# Reading a minibinder's interface with phosphopantetheine adenylyltransferase

The binder covers a patch of helices and connecting loops near the C-terminal end of phosphopantetheine adenylyltransferase from Carnobacteriaceae, an enzyme of coenzyme A biosynthesis. This surface mixes hydrophobic side chains, charged groups and exposed backbone. Nothing here is measured in an experiment: structures and binding effects alike are computed predictions.

Target sequence: MKKKAVYAGSFDPFTFGHLNITLRGAELFDEVIITVSDNISKKSLFDVDDKVDMITQVINKTEKSNIKVIKHQGGLTVDLVKELKATAMIRGIRSVKDMEYEMDIAAMNKVQAPEIDTVFLIADEKYRFISSSLIKEVVKFGGNAEGLVPADILNKMKNIYAK

Starting minibinder, 85 residues: SETFRFKLKEEELIVVVDGRDVIIRSGSGEASVRLKSKQDALKVLLRANPAIIKFAKRKGINSINQIPKSETRELIAFVREELLQ

This is the structural model for those sequences.
């Protein structure tokens, strides 16, 4: 039986931390589906379609053939997981605070869809302190983000902040 | 060893990580620090960016690439101090 997992997030931007989780998920499951959503309550740095394109380009440069990238607009994540016939959701954990929050979300998702499990992957130490807000501040101030964000995405961030 | 470069207004700040040793330098000066572990040294890029940004903000400077050469020696000392914490 083919085991699919969904890795959902806003990915604004998609980082090497996200890529690490994706690649590790692709080793554990027959397929990983990255689902990109908008943060309705906050302005994204990138449009959802641009994020899907950028993430797809990053994935295409990897050796993995079992990773798909799609957008998700509207509705519950668990409903999308069911539609994709996936049995798991992947979440990355960077801290104890993340874990407490994510356990609550996983419990709520389990109530809504008992057949779907949440699999937590602990961030490698190298990536544990990377956050979207840190990266945005670093790039906005002209700092060095070359080891934090894929090069093509970083270049697009620099272009946005240049204006 | 790893090298991280930060473009200032008139020069580069260079942070070199070699094992537990970190060298912070520019054409204007140099400082070094030996960290408690190799794992702390691996995180130097993540710590150096906030330190330089904090310095710029304290000087009323809106971007790292606007830090003038006259401030670089103080910046080097500031970054070293931040890495020790």
């Amino acid at each position: 039986m083919k085991k699919k997992a969904v890795y959902a997030g806003s990915f604004d931007p998609f980082t090497f931390g996200h890529l690490n989780i994706t690649l590790r998920g692709a080793e554990l499951f027959d397929e990983v589906i990255i689902t990109v959503s908008d943060n309705i309550s906050k302005k994204s740095l990138f449009d959802v379609d641009d994020k899907v394109d950028m993430i797809t380009q990053v994935i295409n440069k990897t050796e993995k053939s079992n990773i798909k990238v799609i957008k998700h607009q509207g509705g519950l994540t668990v409903d999308l997981v069911k539609e994709l016939k996936a049995t798991a959701m992947i979440r990355g954990i960077r801290s104890v605070k993340d874990m407490e929050y994510e356990m609550d979300i996983a419990a709520m998702n389990k109530v809504q869809a008992p057949e779907i499990d949440t699999v937590f992957l602990i961030a490698d130490e190298k990536y544990r302190f990377i956050s979207s807000s840190l990266i945005k501040e670093v790039v906005k101030f002209g700092g060095n983000a070359e080891g934090l964000v894929p090069a093509d995405i970083l270049n697009k961030m620099k272009n946005i902040y240049a204006k | 060893s790893e090298t991280f470069r930060f473009k200032l207004k008139e020069e580069e700040l260079i942070v070199v990580v070699d094992g537990r040793d970190v060298i912070i330098r520019s054409g204007s000066g140099e400082a070094s620090v030996r960290l408690k572990s190799k794992q702390d040294a691996l995180k130097v890029l993540l710590r150096a960016n906030p330190a330089i940004i904090k310095f710029a903000k304290r000087k009323g400077i809106n971007s790292i690439n606007q830090i003038p050469k006259s401030e670089t020696r103080e910046l080097i000392a500031f970054v070293r101090e931040e890495l020790l914490q």

Each round applies one or two mutations to the baseline, meaning the best design so far, and is judged against it.

## The middle of the first helix

Round 1 makes N49→T in the binder's first helix, where N49 rests against target V138 and hydrogen-bonds to the backbone of target N144. The mutation is predicted to impair binding. The variant has no reliable docked arrangement, so its contacts are unknown, but threonine may be too short to reach that backbone.

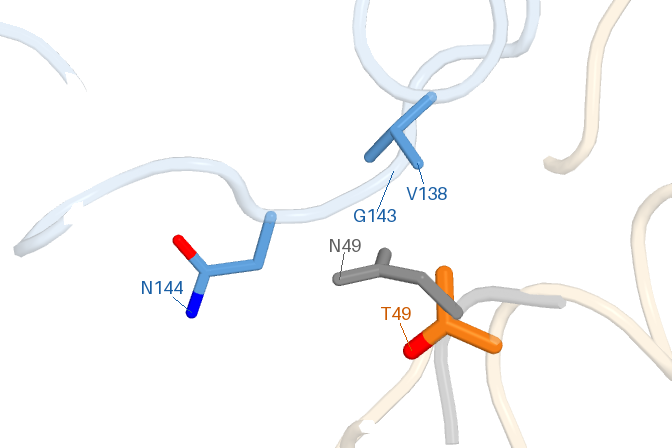
N49→T beside target V138, G143 and N144, with the old side chain in gray, the new one in orange and target residues in blue. The close-ups each come from a single predicted structure, whose polar contacts are dashed; the discussion ignores those that don't recur across predictions.

Round 2 moves a turn along the helix for I53→W. The isoleucine sits among target E137, V138 and F141. Tryptophan here is predicted to impair binding, and the binder's placement becomes uncertain. Its large, rigid ring probably fits poorly in a space that suits a compact side chain.

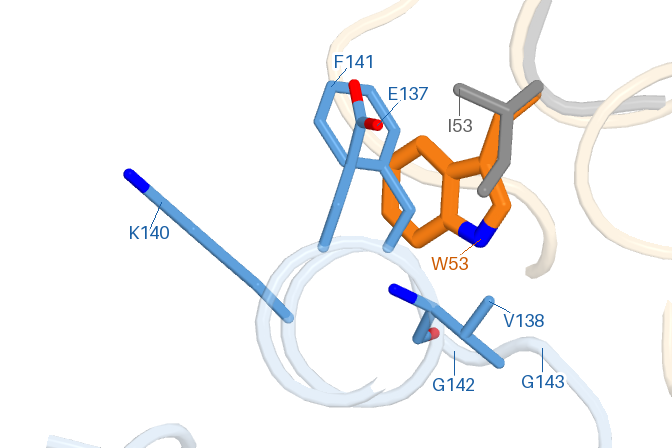
I53→W laid onto the baseline pose, near target E137, V138, K140 and F141.

In round 3, I53→Y replaces the same contacts with target E137, V138 and F141. The prediction is impaired binding, again without a trustworthy pose. Tyrosine and tryptophan share aromatic bulk, which suggests that shape matters here as well as hydrophobicity.

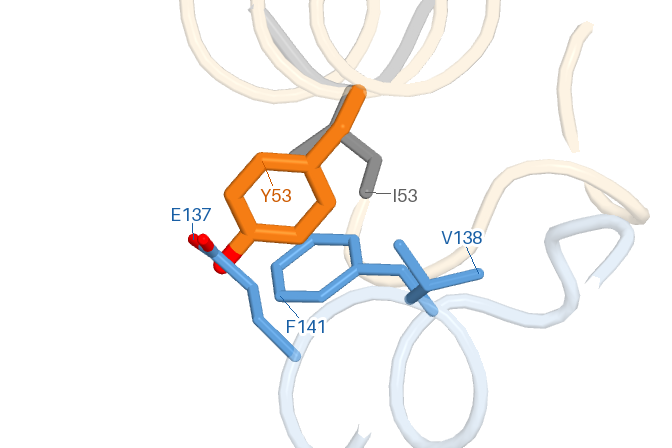
I53→Y superimposed on the baseline pose, with target E137, V138 and F141.

Round 4 tries N49→S, at the asparagine that meets target V138 and the N144 backbone. Serine is predicted to impair binding, so the starting design remains the baseline. No clear complex emerges. Like threonine, serine can hydrogen-bond, but it likely lacks the reach and geometry of the amide.

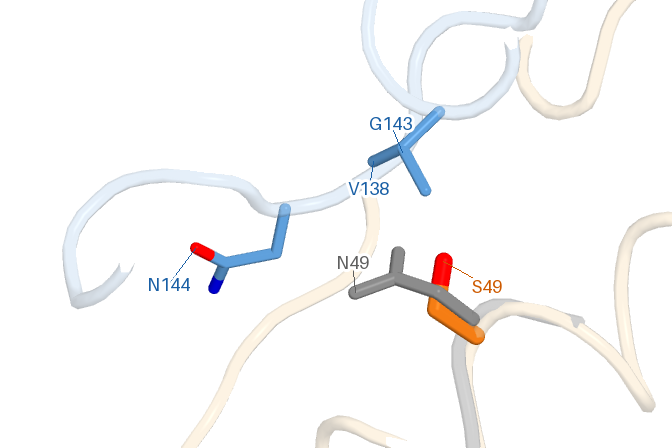
N49→S laid onto the baseline pose, beside target V138, G143 and N144.

## The start of the helix and the first strand

Round 5 reverses a charge with K43→E, early in the binder's helix, where the lysine lies against target F129. This is predicted to improve binding greatly, and E43 enters the baseline. The glutamate keeps the F129 contact, while binder D40 and L42 now touch target K126 and binder F6 reaches target G143.

Removing a positive charge may let this end of the helix settle nearer K126. However, E43 also lies close to the negatively charged target E125, so simple charge matching does not explain the gain.

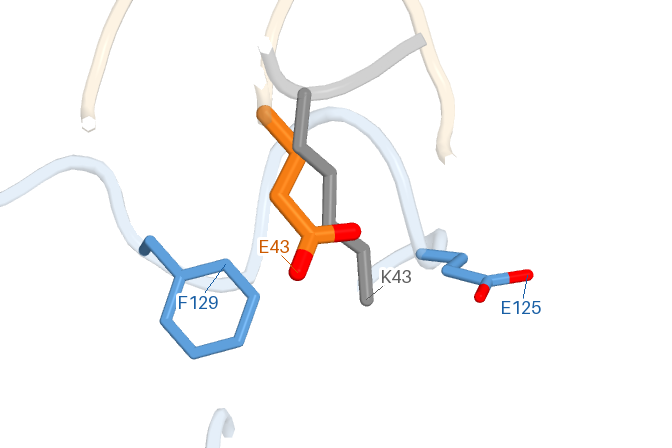
K43→E with target E125 and F129.

Round 6 pairs R5→Y with E43→M. R5, on the binder's first strand, hydrogen-bonds through its backbone to target N144, and E43 lies on target F129 near E125. Together they are predicted to impair binding severely, leaving no dependable pose. Tyrosine could in principle keep a backbone bond, and methionine usually suits an aromatic neighbor, so the old contacts offer no clear cause.

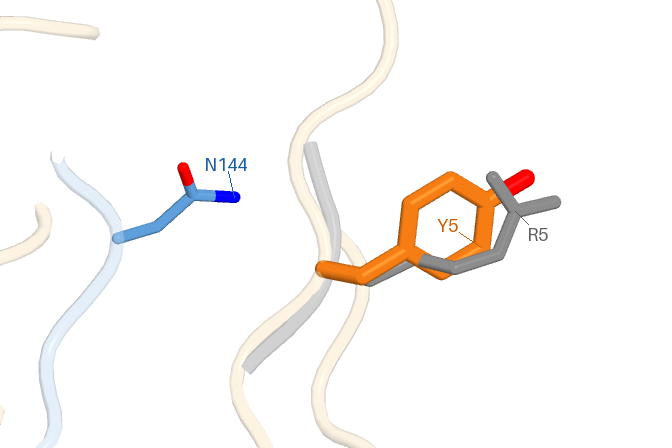
R5→Y overlaid on the baseline pose, next to target N144.

Round 7 combines L42→R and N49→V. Binder L42 touches target K126 and G147, while N49 contacts target V138 and N144 and bonds to the latter's backbone. A large impairment of binding is predicted, and the binder cannot be placed with confidence. Valine's side chain cannot hydrogen-bond, and arginine would bring positive charge toward K126, so either could be responsible.

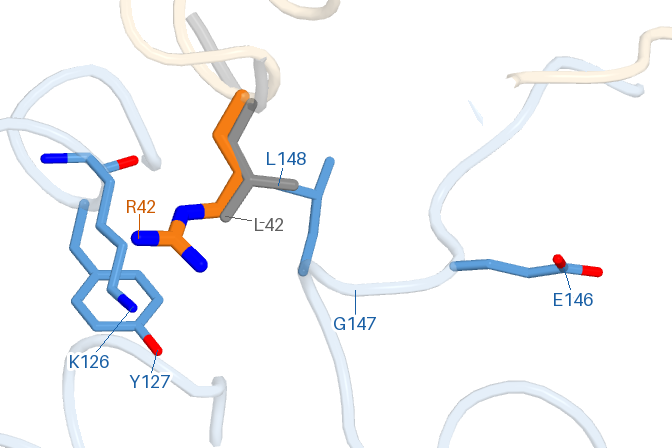
L42→R laid onto the baseline pose, among target K126, Y127, E146, G147 and L148.

In round 8 the mutations are F6→S and L46→M. On the binder's strand, F6 covers target G143 and N144; on its helix, L46 nestles among target F129, L134 and L148. The pair is predicted to impair binding sharply, with no well-defined complex. Losing the aromatic ring or swapping leucine for a more flexible chain could loosen the fit, though their effects cannot be separated.

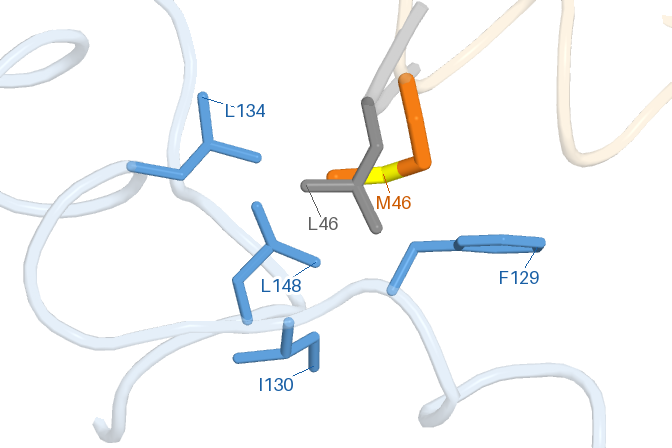
L46→M superimposed on the baseline pose, with target F129, I130, L134 and L148.

## The flanking loops and their neighbors

Round 9 makes E43→R and S63→K. E43 contacts target F129 near E125, and S63, in a binder loop beyond the helix, hydrogen-bonds to the backbone of target F141. The combination is predicted to improve binding, and both mutations are carried forward.

R43 stays on F129, while K63 lies against F141 and hydrogen-bonds to the backbones of target K140 and Y161. Lysine plausibly suits this spot because its hydrocarbon stem can cover a ring while its amine reaches carbonyl oxygens. Relief of repulsion near E125 may also contribute, so neither mutation earns sole credit.

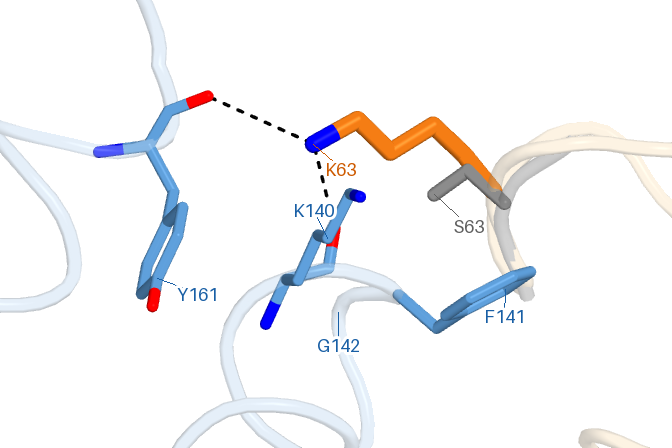
S63→K with target K140, F141, G142 and Y161.

Round 10 tests D40→S in the binder loop before the helix, where the aspartate touches target K126. Binding is predicted to be strongly impaired. Serine forms a hydrogen bond to target E125 instead, which apparently does not make up for losing an acidic group beside the lysine. A new hydrogen bond has to be weighed against the contact it replaces.

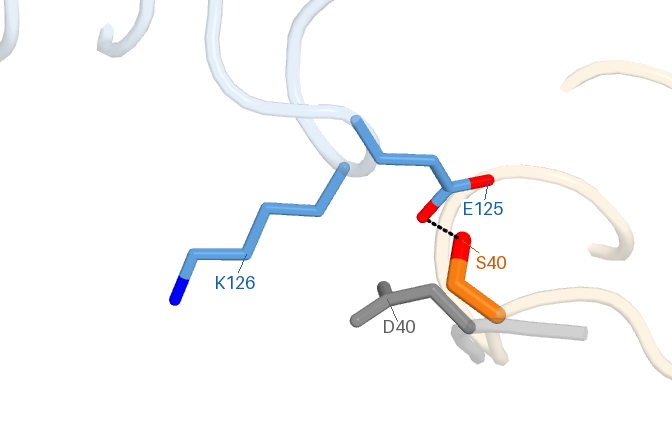
D40→S beside target E125 and K126.

Round 11 introduces L45→W at a helix position that contacts target N144 and L148. The mutation is predicted to impair binding substantially. Tryptophan keeps those partners, adds target A145 and hydrogen-bonds to the N144 backbone.

The cost seems to lie elsewhere. Binder Q39 now touches target E125 and binder R43 forms a salt bridge with it, but binder D40, L42 and L46 lose their respective contacts with target K126, G147 and L134. The large ring probably makes room for itself by shifting the helix.

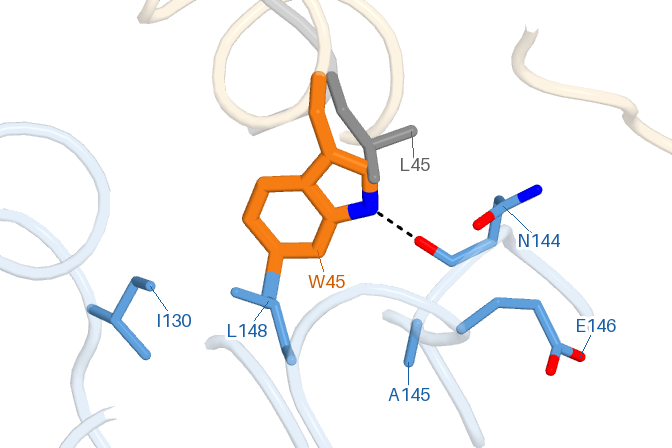
L45→W among target I130, N144, A145, E146 and L148.

Round 12 puts glutamine at two binder positions, F4→Q and K63→Q. F4 only grazes target N144, whereas K63 leans on target F141 and bonds to the K140 and Y161 backbones. The predicted result is greatly impaired binding, with the docking unresolved. Glutamine may not reproduce lysine's reach and charge, and F4 may support the binder's own fold.

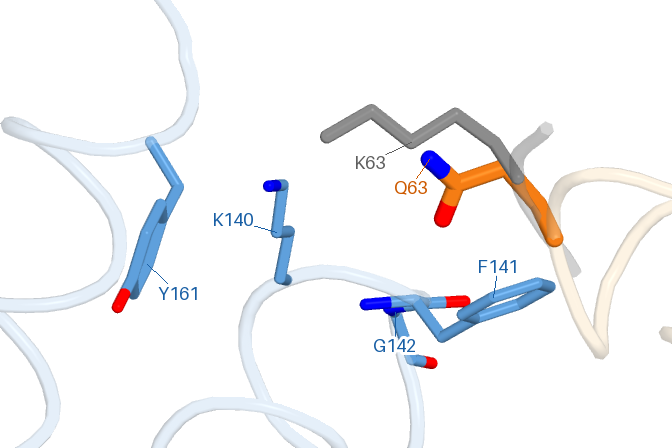
K63→Q near target K140, F141, G142 and Y161.

## Along the helix face

Round 13 makes L42→V, at the binder leucine that currently rests on target G147. This is predicted to impair binding by a wide margin. Valine contacts target E125 and K126 instead, binder L46 loses target L134, and binder K63 loses its bond to target Y161. Such distant effects suggest that the shorter, beta-branched side chain changes how the whole binder sits.

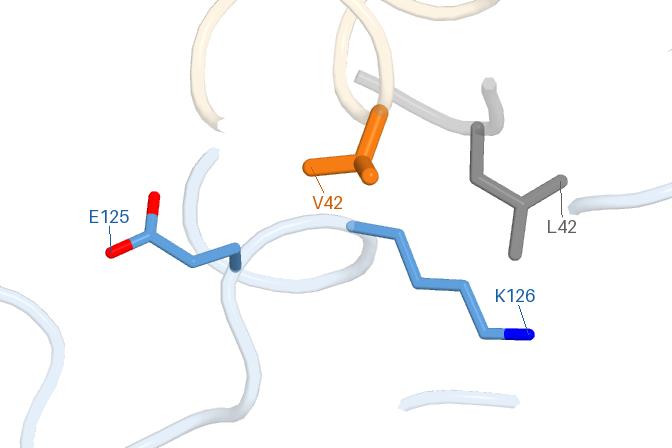
L42→V with target E125 and K126, the old binder laid onto the new pose.

Round 14 couples R43→E with P50→L. In the binder's helix, R43 lies on target F129 and P50 just brushes target L134. The two are predicted to improve binding and become part of the baseline.

E43 keeps F129, and L50 still makes only glancing contact with L134. Binder L42 gains target L148 as binder L46 loses it, and binder F6 loses target G143. These shifts do not readily explain the gain. Replacing proline may steady the helix, and glutamate was favored over lysine in round 5, but this round isolates neither effect.

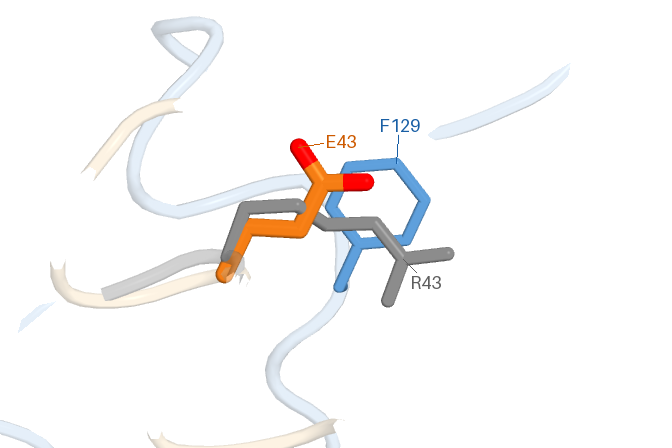
R43→E against target F129.

Round 15 brings F6→N together with K57→H. Binder F6 touches target N144, while binder K57 forms a salt bridge with target E137 and lies along F141. Here the prediction is a severe impairment of binding, and no credible pose is found. Histidine is shorter than lysine and mostly neutral, so it would probably forfeit the salt bridge. Once again, a polar residue also replaces the ring at position 6, and either change could matter.

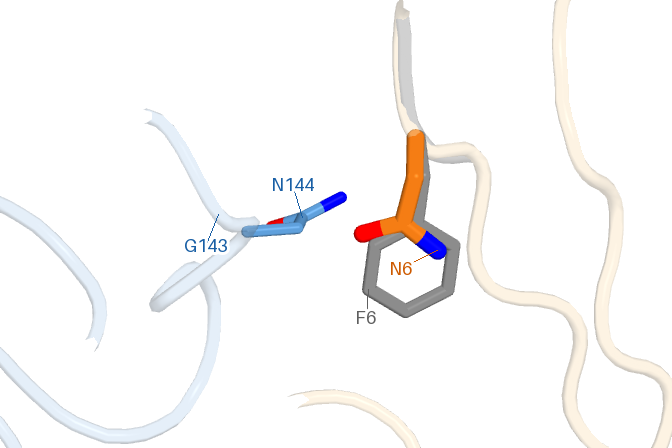
F6→N beside target G143 and N144.

Round 16 alters neighboring turns of the helix with L42→E and L46→I. L42 covers target G147 and L148, and L46 meets target F129. These mutations are predicted to impair binding. E42 now contacts target K126, I46 contacts target L134, and binder D40 loses K126. Glutamate may simply take over the aspartate's partner, while both leucines' hydrophobic contacts are given up.

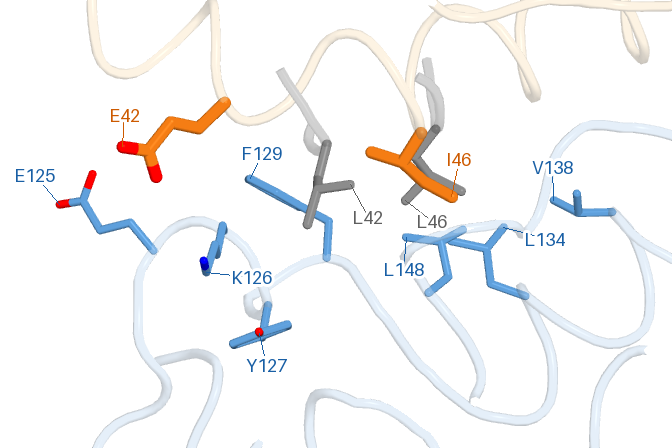
L42→E and L46→I with target residues including K126, F129, L134 and L148.

Round 17 makes L45→P, where the binder's leucine sits against target N144. Proline is predicted to impair binding heavily. It holds no consistent contact with the target. Binder D40 loses target K126 and binder L42 loses target G147 and L148, although binder Q39 picks up target E125. Proline lacks the backbone NH used in helical hydrogen bonds, so it likely distorts this segment and unseats its neighbors.

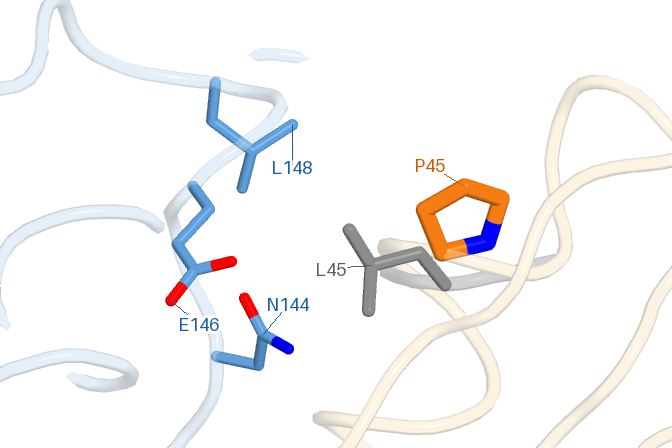
L45→P near target N144, E146 and L148.

## What this surface wants from a binder

The best design is the baseline from round 14. It differs from the start by K43→E, P50→L and S63→K, has a confidently modelled interface, and is predicted to bind far better.

Final sequence: SETFRFKLKEEELIVVVDGRDVIIRSGSGEASVRLKSKQDALEVLLRANLAIIKFAKRKGINKINQIPKSETRELIAFVREELLQ

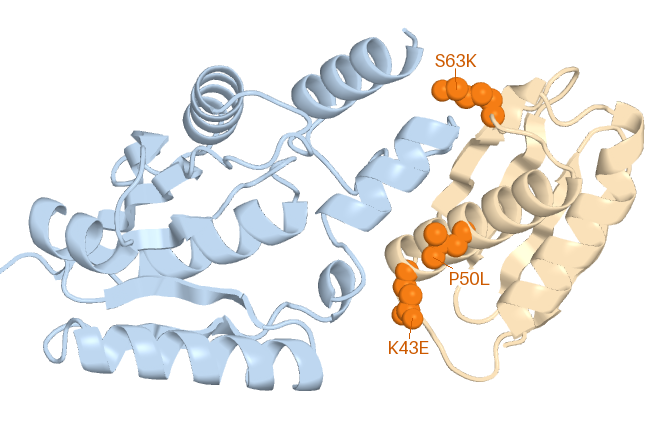
The whole final complex, with the target in pale blue, the binder in pale orange and the side chains changed by K43→E, P50→L and S63→K as orange spheres.

The predictions favor a binder that hydrogen-bonds to the target's exposed backbone. Binder N49 supplies an amide for target N144, which the backbone of binder R5 also engages. The long amine side chain of binder K63 reaches target K140 and Y161, and binder I64 pairs backbone to backbone with target F141.

Around these bonds, the favored helix face has medium-sized aliphatic side chains: L42 on target G147 and L148, L45 on target N144, L46 on target F129, and I53 among target E137, V138 and F141. Complementary charges flank it, with binder D40 at target K126 and binder K57 at target E137. The best design also has an aromatic residue at 6, glutamate at 43 and leucine at 50, though positions 5, 6, 46, 50, 57 and 63 are varied only in paired mutations.

The predictions disfavor short side chains at binder position 49, aromatic rings at 53, tryptophan or proline at 45, valine at 42, serine at 40 and lysine in place of glutamate at 43. More broadly, they favor keeping the whole helix seated over adding local contacts that displace it.